# Design review: a minibinder for bacterial peptidase M48 Ste24p

This site on bacterial peptidase M48 Ste24p posed a mixed chemical problem. Two helices rich in aliphatic side chains offered greasy surfaces to cover, while a neighbouring strand and loop exposed backbone groups that need hydrogen-bond partners when buried. All structures and outcomes here were predicted in silico, with binding judged by a model's score for the interface.

Target sequence: MKKYILILLLFFSLVGCTNKAPFTNRSQMILISKDQELALGEKSYEDTLKKSEVITNTKESKKIKEIGQKIAKVVNRKDYKWEFNLVKNKEKNAFCLPGGKVVVYTGILSVAKNDDQLATVMSHEIAHALARHGAERMTTGMLAQGAQVLGNIVLGSQAPEYTNAFNAAYGLGTQYGVLLPYGRMQESEADEIGIHLMYKAGYNIDEALKFWQNMSKGKKESIEFLSTHPNSSTRIADISKVIQEIKKNKR

Starting binder: SEYAKKARNKLTRAIMKFLIALYFANNGINVDVDDDDDGEVHMSDPTFDALVEILSDEKVVAIIEEKAKNYPALAKALADVQTAMADYFESQQ

Computed backbone of the complex, before any changes:
Amino acid sequence: MKKYILILLLFFSLVGCTNKAPFTNRSQMILISKDQELALGEKSYEDTLKKSEVITNTKESKKIKEIGQKIAKVVNRKDYKWEFNLVKNKEKNAFCLPGGKVVVYTGILSVAKNDDQLATVMSHEIAHALARHGAERMTTGMLAQGAQVLGNIVLGSQAPEYTNAFNAAYGLGTQYGVLLPYGRMQESEADEIGIHLMYKAGYNIDEALKFWQNMSKGKKESIEFLSTHPNSSTRIADISKVIQEIKKNKR
Amino acid sequence: SEYAKKARNKLTRAIMKFLIALYFANNGINVDVDDDDDGEVHMSDPTFDALVEILSDEKVVAIIEEKAKNYPALAKALADVQTAMADYFESQQ
């Protein structure tokens, strides 16, 4: 079989990795070490704080710390050095870096309307860190680009007339989600983990459904947050099912 | 057999690390690909077979070796693939 045909098959058949995700046992592909991940997280966090106005000793900053500590107690990761910072930024965002470094932008307070909704956002971000979604996305991206380089080497030696078509098709595949399956699964996984965490921390999980439903409807107020956390009808349905299961089993 | 499954997993992991090293070399970066080396990896049979065939081709390997002259991390990743491939083929007997 000509090798450029095999390269096209590779384009549509890219691989998965079998490392168990916390709570869901989903296969994931991570080819950076936990130590490298933690070191990158600490560096990124330090760089973030250098460029940021950290808000301390306000009602809001104390609330962020209180909610964060309740979630951290449930997570019970003794290797994490938890930090919970409110940062002055109009962007409606929050994130958790590896090692338990949680940053909440003041802009998110305009869309998370109560403590339960704020706990929804914070537990969702902590869930991404626990599931190592950043490391997973980095691994997938590097593998996809390495495979493209190999394809160009093969086509350049055996069928160079197909090189432009290959790179165009490969870019379209990346654009239209053939090489991006983890974005939707990662968000659904973070939803499931996050809802369990906030429930165990004593927060009202019905507010999680309200928060994400409102994000599906709100256009202006939600645009910035949804650019980093794409929403879908599948996620809303999955969130509702997780909530129903928790209430039935009180887990 | 369990020997064959281990050899395939080791080869699959070596190929993935090679692809990452090739990405780095193509961007002028010489960094060893590091992982915990503990987990199972999965590659579909068609993809695995295609990559093994490509990386067994002497013409393809020669092109990669030329690129690797300036990228020791790529040279190491390719050598690890070749070692794991020999072990894999032995496991098929």

Each mutant was built on the template, meaning the best binder so far. Mutations always refer to binder residues.

## D34I+L55R

Loop residue D34 grazed target L31, I32, S33 and Q36, and L55 in helix 2 lay against target L150. Predicted affinity was essentially unchanged, and the template stayed. I34 settled on target S33, while R55 found no lasting partner, so the leucine's contact seemed dispensable or compensated.

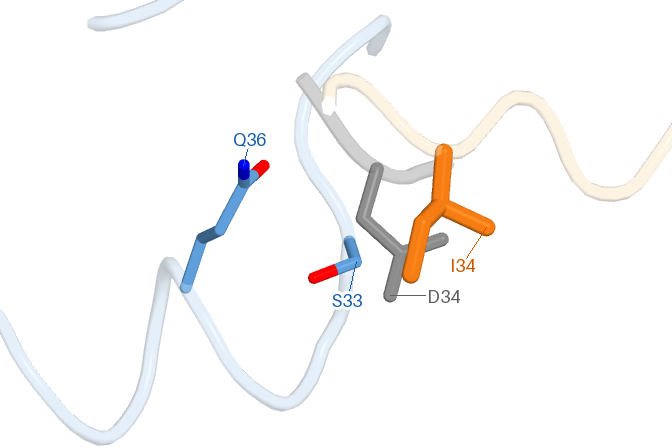
D34I beside target S33 and Q36, with the old side chain gray, the new one orange and the target blue. Dashes in these pictures mark polar contacts in a single prediction; the text follows the consensus of the predictions, so the two can differ.

## L22K+G39S+E53Q

L22 in helix 1 nestled among target V149, L150 and I153. G39 had no stable contact, and E53 skimmed target K3 and L6. The mutant was a far poorer predicted binder. K22 retained only target V149, although S39 hydrogen-bonded to the backbone of target T18. Placing a charge in an aliphatic patch was the likeliest cost.

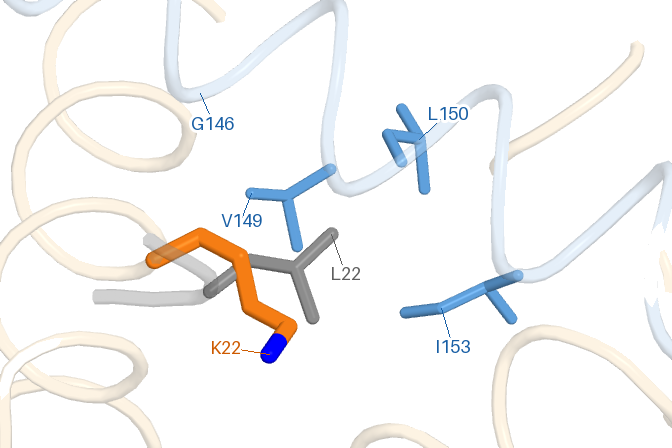
L22K with target G146, V149, L150 and I153.

## H42G+S44P

Strand residue H42 formed a backbone hydrogen bond with target G16, and S44 brushed target S13 and V15. The mutant was level by the score and was not kept. Neither new residue held a contact, suggesting that this bond contributed little.

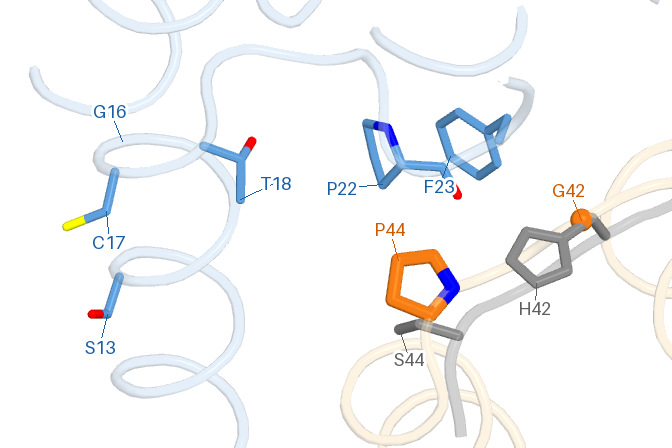
H42G+S44P near target S13, G16, C17 and T18.

## V33N+E40R

Loop residue V33 lightly touched target L31, and strand residue E40 paired with the backbone of target T18. There was no clear predicted gain or loss. N33 hydrogen-bonded to the backbone of target L31 and met S33 and Q36, but R40 disengaged and binder D35 and D36 lost contacts. These changes may have cancelled out.

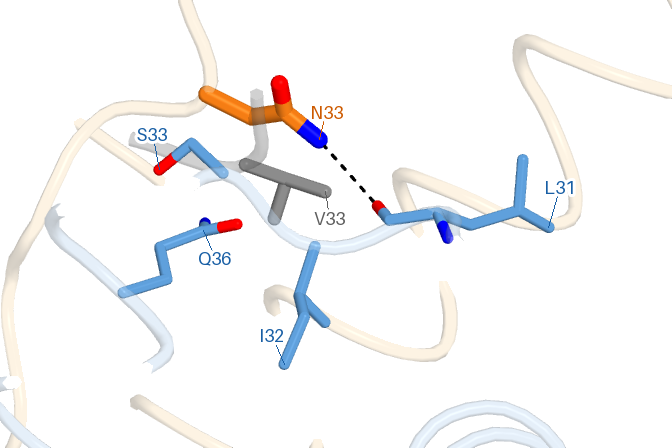
V33N near target L31, I32, S33 and Q36, with the old binder overlaid on the new pose.

## M16K+E40R+V41I

M16 in helix 1 bridged target L31 and L143, while E40 and V41 met target T18 and C17, respectively. Predicted affinity hardly moved, leaving the template in place. K16 kept both partners and added target M29, I41 moved to target L31, and R40 only grazed target N19. Lysine's long hydrocarbon stem may have stood in for methionine.

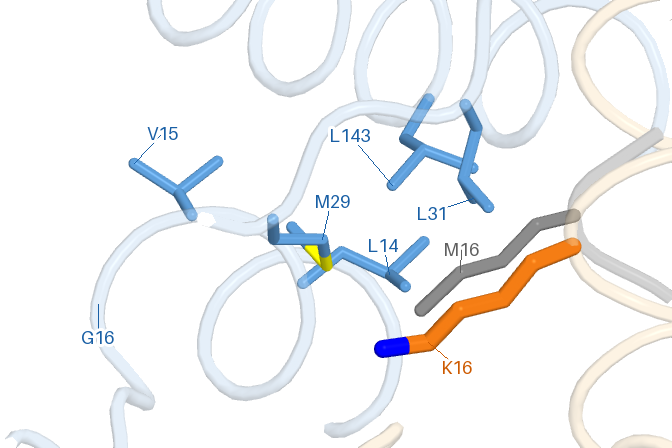
M16K with target M29, L31 and L143.

## I20M+F24L+H42S+A50F

In helix 1, I20 contacted target L31, M142 and L143, and F24 also leaned on M142. H42 bonded to target G16, and A50 in helix 2 touched target L6. This was a better predicted binder and became the template.

M20 additionally reached target T139, L24 kept target M142, S42 lost the backbone bond, and F50 lay on target I7 and L8. A flexible methionine and a larger ring plausibly covered the two helices better, though no single mutation could be credited.

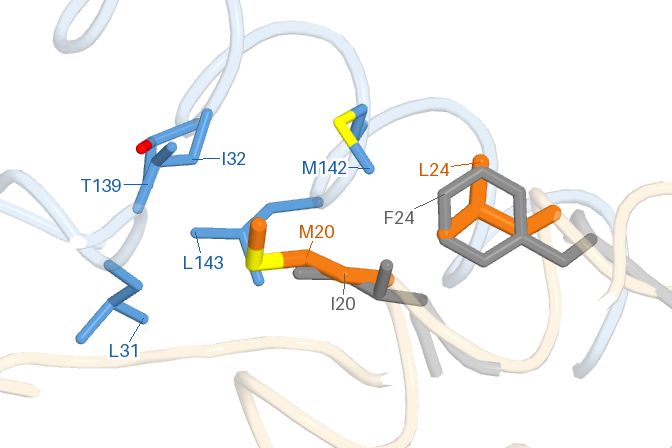
I20M+F24L with target L31, T139, M142 and L143.

## L51V+V61I+A77V

In the new template, L51 of helix 2 only brushed target L150. V61 and A77, in helices 3 and 4, made no persistent target contact. The result was a predicted gain, and all three mutations were carried forward. V51 and binder L19 both engaged target L10, and binder M16 reached target L14. I61 and V77 stayed off the interface, so repacking within the binder may have improved the fit.

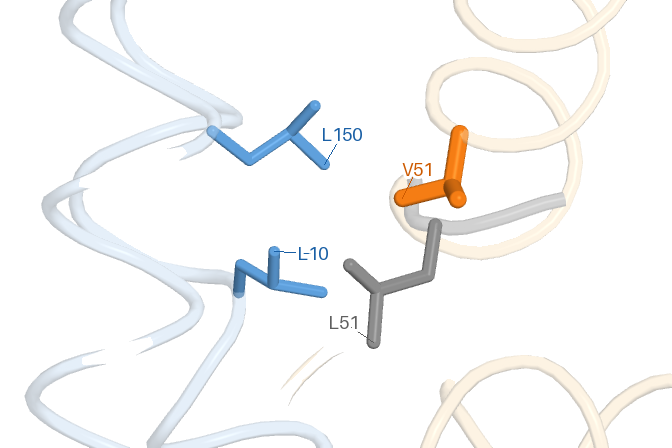
L51V with target L10 and L150.

## I29Q+A73Y

Neither loop residue I29 nor A73 in helix 4 had a steady partner on the target. The mutant was superior by the score and became the template. The new residues also lacked contacts. Nearby, binder V33 gained target I32, while binder D34 lost contacts with target S33. These shifts did not explain the gain.

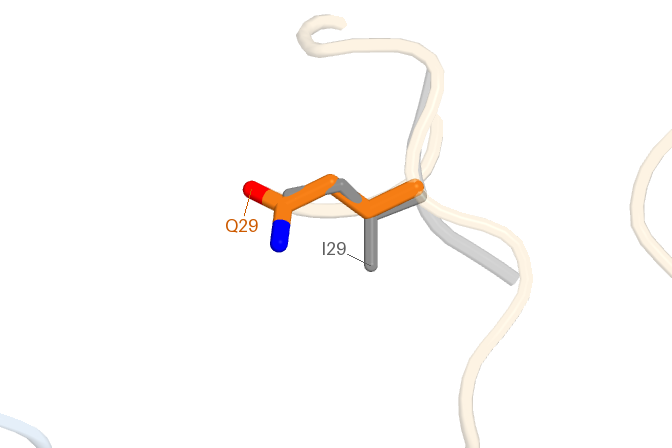
I29Q, with no target residue close enough to draw.

## M20F+D36E+P46A

M20 sat among target L31, M142 and L143. D36 touched target S33 and bonded to the backbone of target K34, and P46 grazed target L6. A large predicted loss followed. The pose shifted, F20 exchanged target L143 for I32, and E36 and A46 were unengaged. A rigid ring may have fitted this junction badly, or the loop may have lost an anchor.

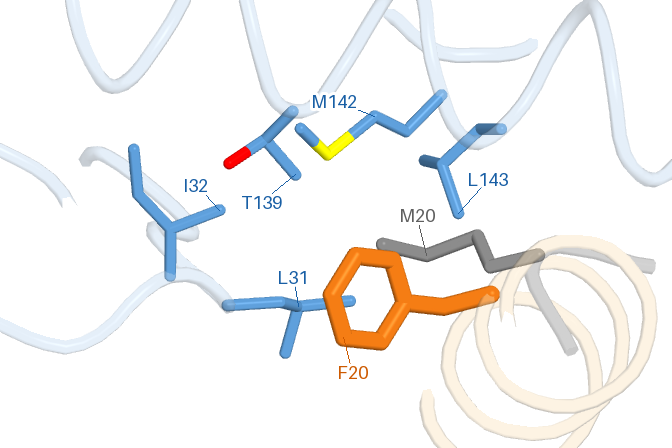
M20F with target L31, I32, M142 and L143.

## D35K+E40Q+P46F+F50Y

D35 rested on target L31, E40 paired with target C17, P46 skimmed target L6, and F50 covered target K3, L6 and I7. Predicted affinity was lower. Q40 preserved the backbone bond, but K35 left target L31, F46 found no partner, and Y50 lost target L6. Reduced packing in the loop or helix 2 was a plausible cause.

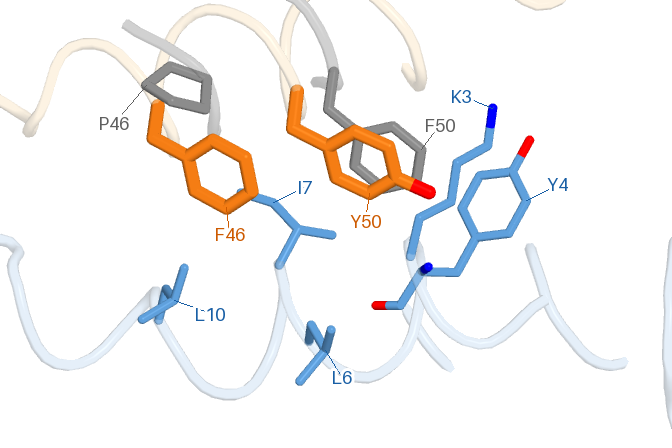
F50Y+P46F near target K3, L6, I7 and L10.

## M20I+S42E+T47V+D80E

M20 occupied the junction of target L31, M142 and L143, S42 now paired with target V15, and T47 touched target L10 and S13. D80 lay off the interface. The mutant was far inferior by the score.

I20 kept the same partners and E80 had none, but E42 paired with target G16 and V47 moved to target L14. Binder D32 and D34 lost hydrogen bonds to the target. Altered strand pairing and loop attachment may have mattered, as may isoleucine's branched shape.

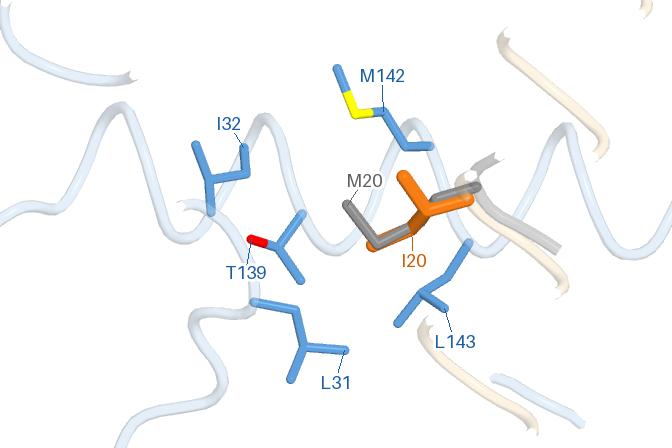
M20I with target L31, M142 and L143.

## L19I+Y23M

L19 in helix 1 spanned target L10, L143, G146, A147 and L150, and Y23 lay over target M142 and Q145. Predicted affinity was much lower. I19 retained only target L143 and G146, whereas M23 kept tyrosine's partners and added target G146. Branching near the backbone probably hindered residue 19 from filling the hollow at the target's small glycine and alanine. Losing the ring may also have hurt.

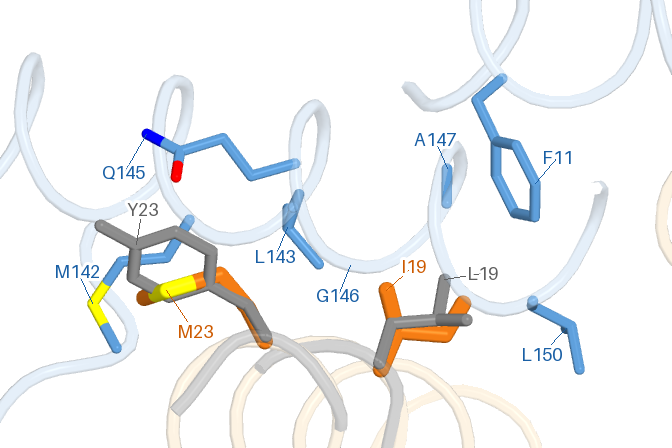
L19I+Y23M with target M142, L143, Q145, G146, A147 and L150.

## L24E+F50Y

L24 made only glancing contact with target M142, while F50 covered target K3, L6 and I7. The pair gave a poorer predicted binder. E24 was unengaged and Y50 kept all three partners, but binder L19 and L22 lost target L150 and I153, respectively. Added polarity beside hydrophobic surfaces may have unsettled the packing.

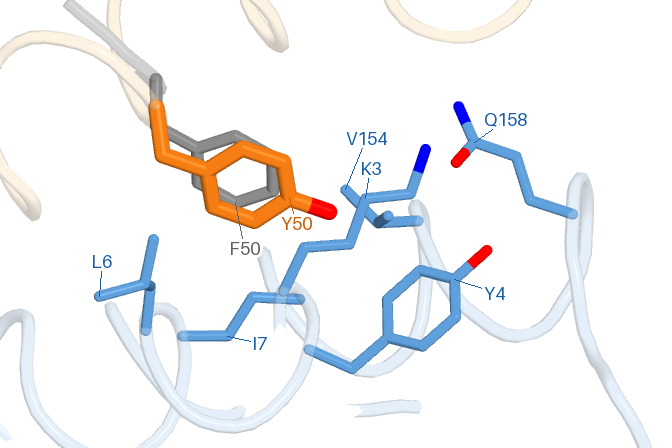
F50Y near target K3, L6 and I7.

## Y3R+M20I+Y23Q+D34K

Y3 had no regular target contact. M20 met target L31, M142 and L143, Y23 met target M142 and Q145, and D34 bonded through its backbone to target S33 and Q36. The predicted loss was large.

R3 remained free, I20 and Q23 kept their partners, and Q23 even added a hydrogen bond to target Q145. K34 lost target Q36. The new bond may have been a poor substitute for aromatic packing, though the other mutations could have contributed.

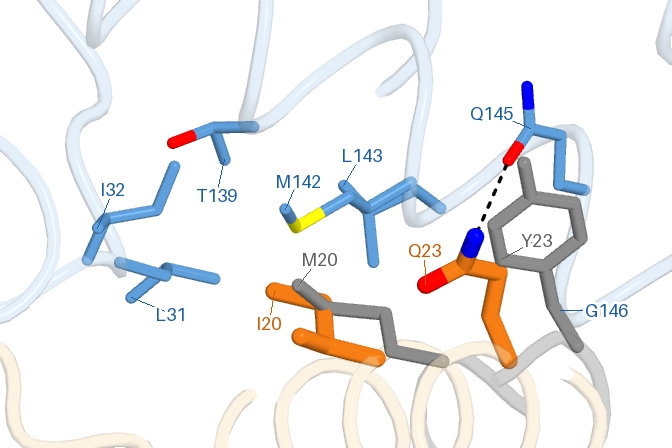
M20I+Y23Q with target L31, M142, L143 and Q145.

## L19M+Y23L+N26W

L19 bridged both hydrophobic target helices, Y23 covered target M142 and Q145, and N26 touched target V149. This mutant was a much poorer predicted binder. M19 held only target G146 and A147, while L23 kept its partners. W26 reached target I153, which binder L22 lost. The mutations probably spoiled the close fit of helix 1, despite being hydrophobic.

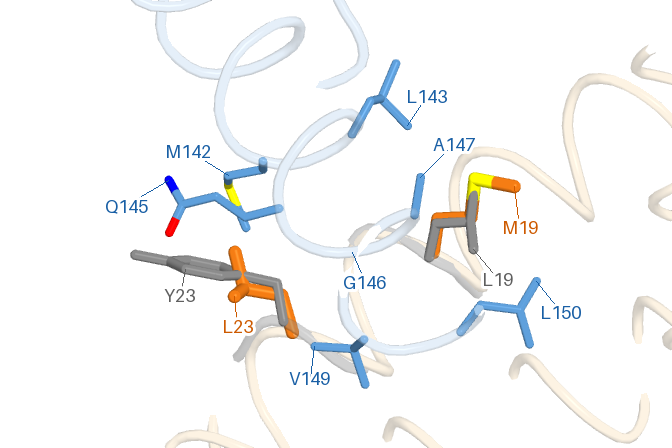
L19M+Y23L with target M142, Q145, G146, A147 and L150.

## F50A+I63K

F50 lay across target K3, L6 and I7, and I63 in helix 3 touched target I153. The mutant was inferior by the score. A50 reached only target L6, while K63 kept target I153 and added S157. Losing the ring's coverage was a likely cost, although the new charge could not be excluded.

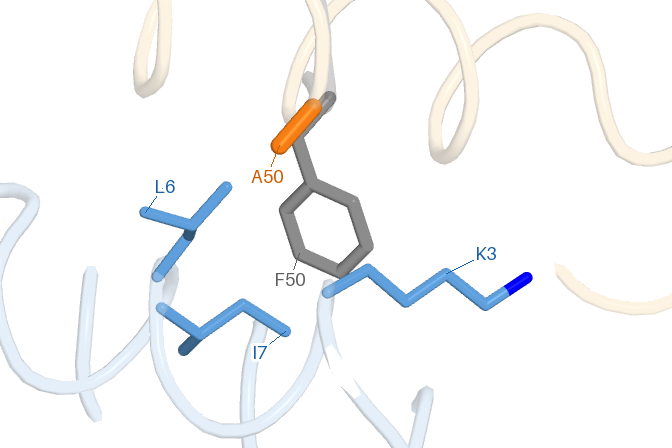
F50A with target K3, L6 and I7.

## I20M+F24L+I29Q+H42S+A50F+L51V+V61I+A73Y+A77V

The best design was the template established by I29Q+A73Y. It carried these nine mutations and was a far better predicted binder than the start.

Final binder: SEYAKKARNKLTRAIMKFLMALYLANNGQNVDVDDDDDGEVSMSDPTFDFVVEILSDEKVIAIIEEKAKNYPYLAKVLADVQTAMADYFESQQ

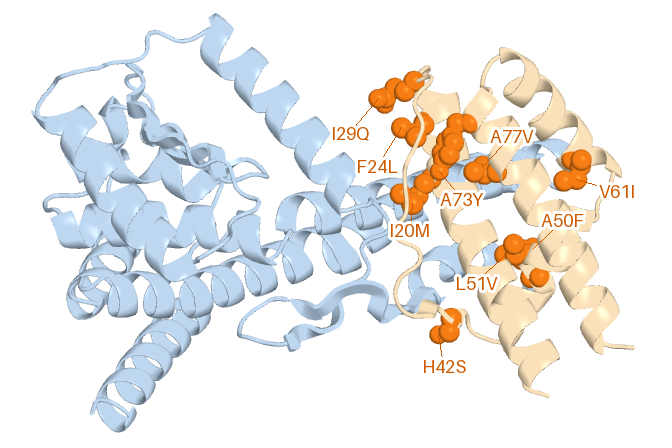
The final complex, with the target pale blue, the binder pale orange and mutated side chains as orange spheres.

## What the predictions favored

The predictions favored a closely fitted hydrophobic face on binder helix 1. Leucine at 19 lay over target G146 and A147, methionine at 20 joined target L31, M142 and L143, leucine at 22 covered target V149, L150 and I153, and tyrosine at 23 met target M142 and Q145. In helix 2, phenylalanine at 50 and valine at 51 covered the target's N-terminal helix. Binder residues 32–36 and 40–42 supplied hydrogen bonds, mostly through backbone, and several tolerated substitution in the starting design.

The predictions disfavored mutants that replaced L19 or Y23, put isoleucine or phenylalanine in place of M20, put tyrosine or alanine in place of F50, or brought charge to binder positions 22, 24 or 63. Because mutations always came in groups, each preference remained an inference. Hydrophobicity alone appeared insufficient, and side-chain shape seemed to matter as well.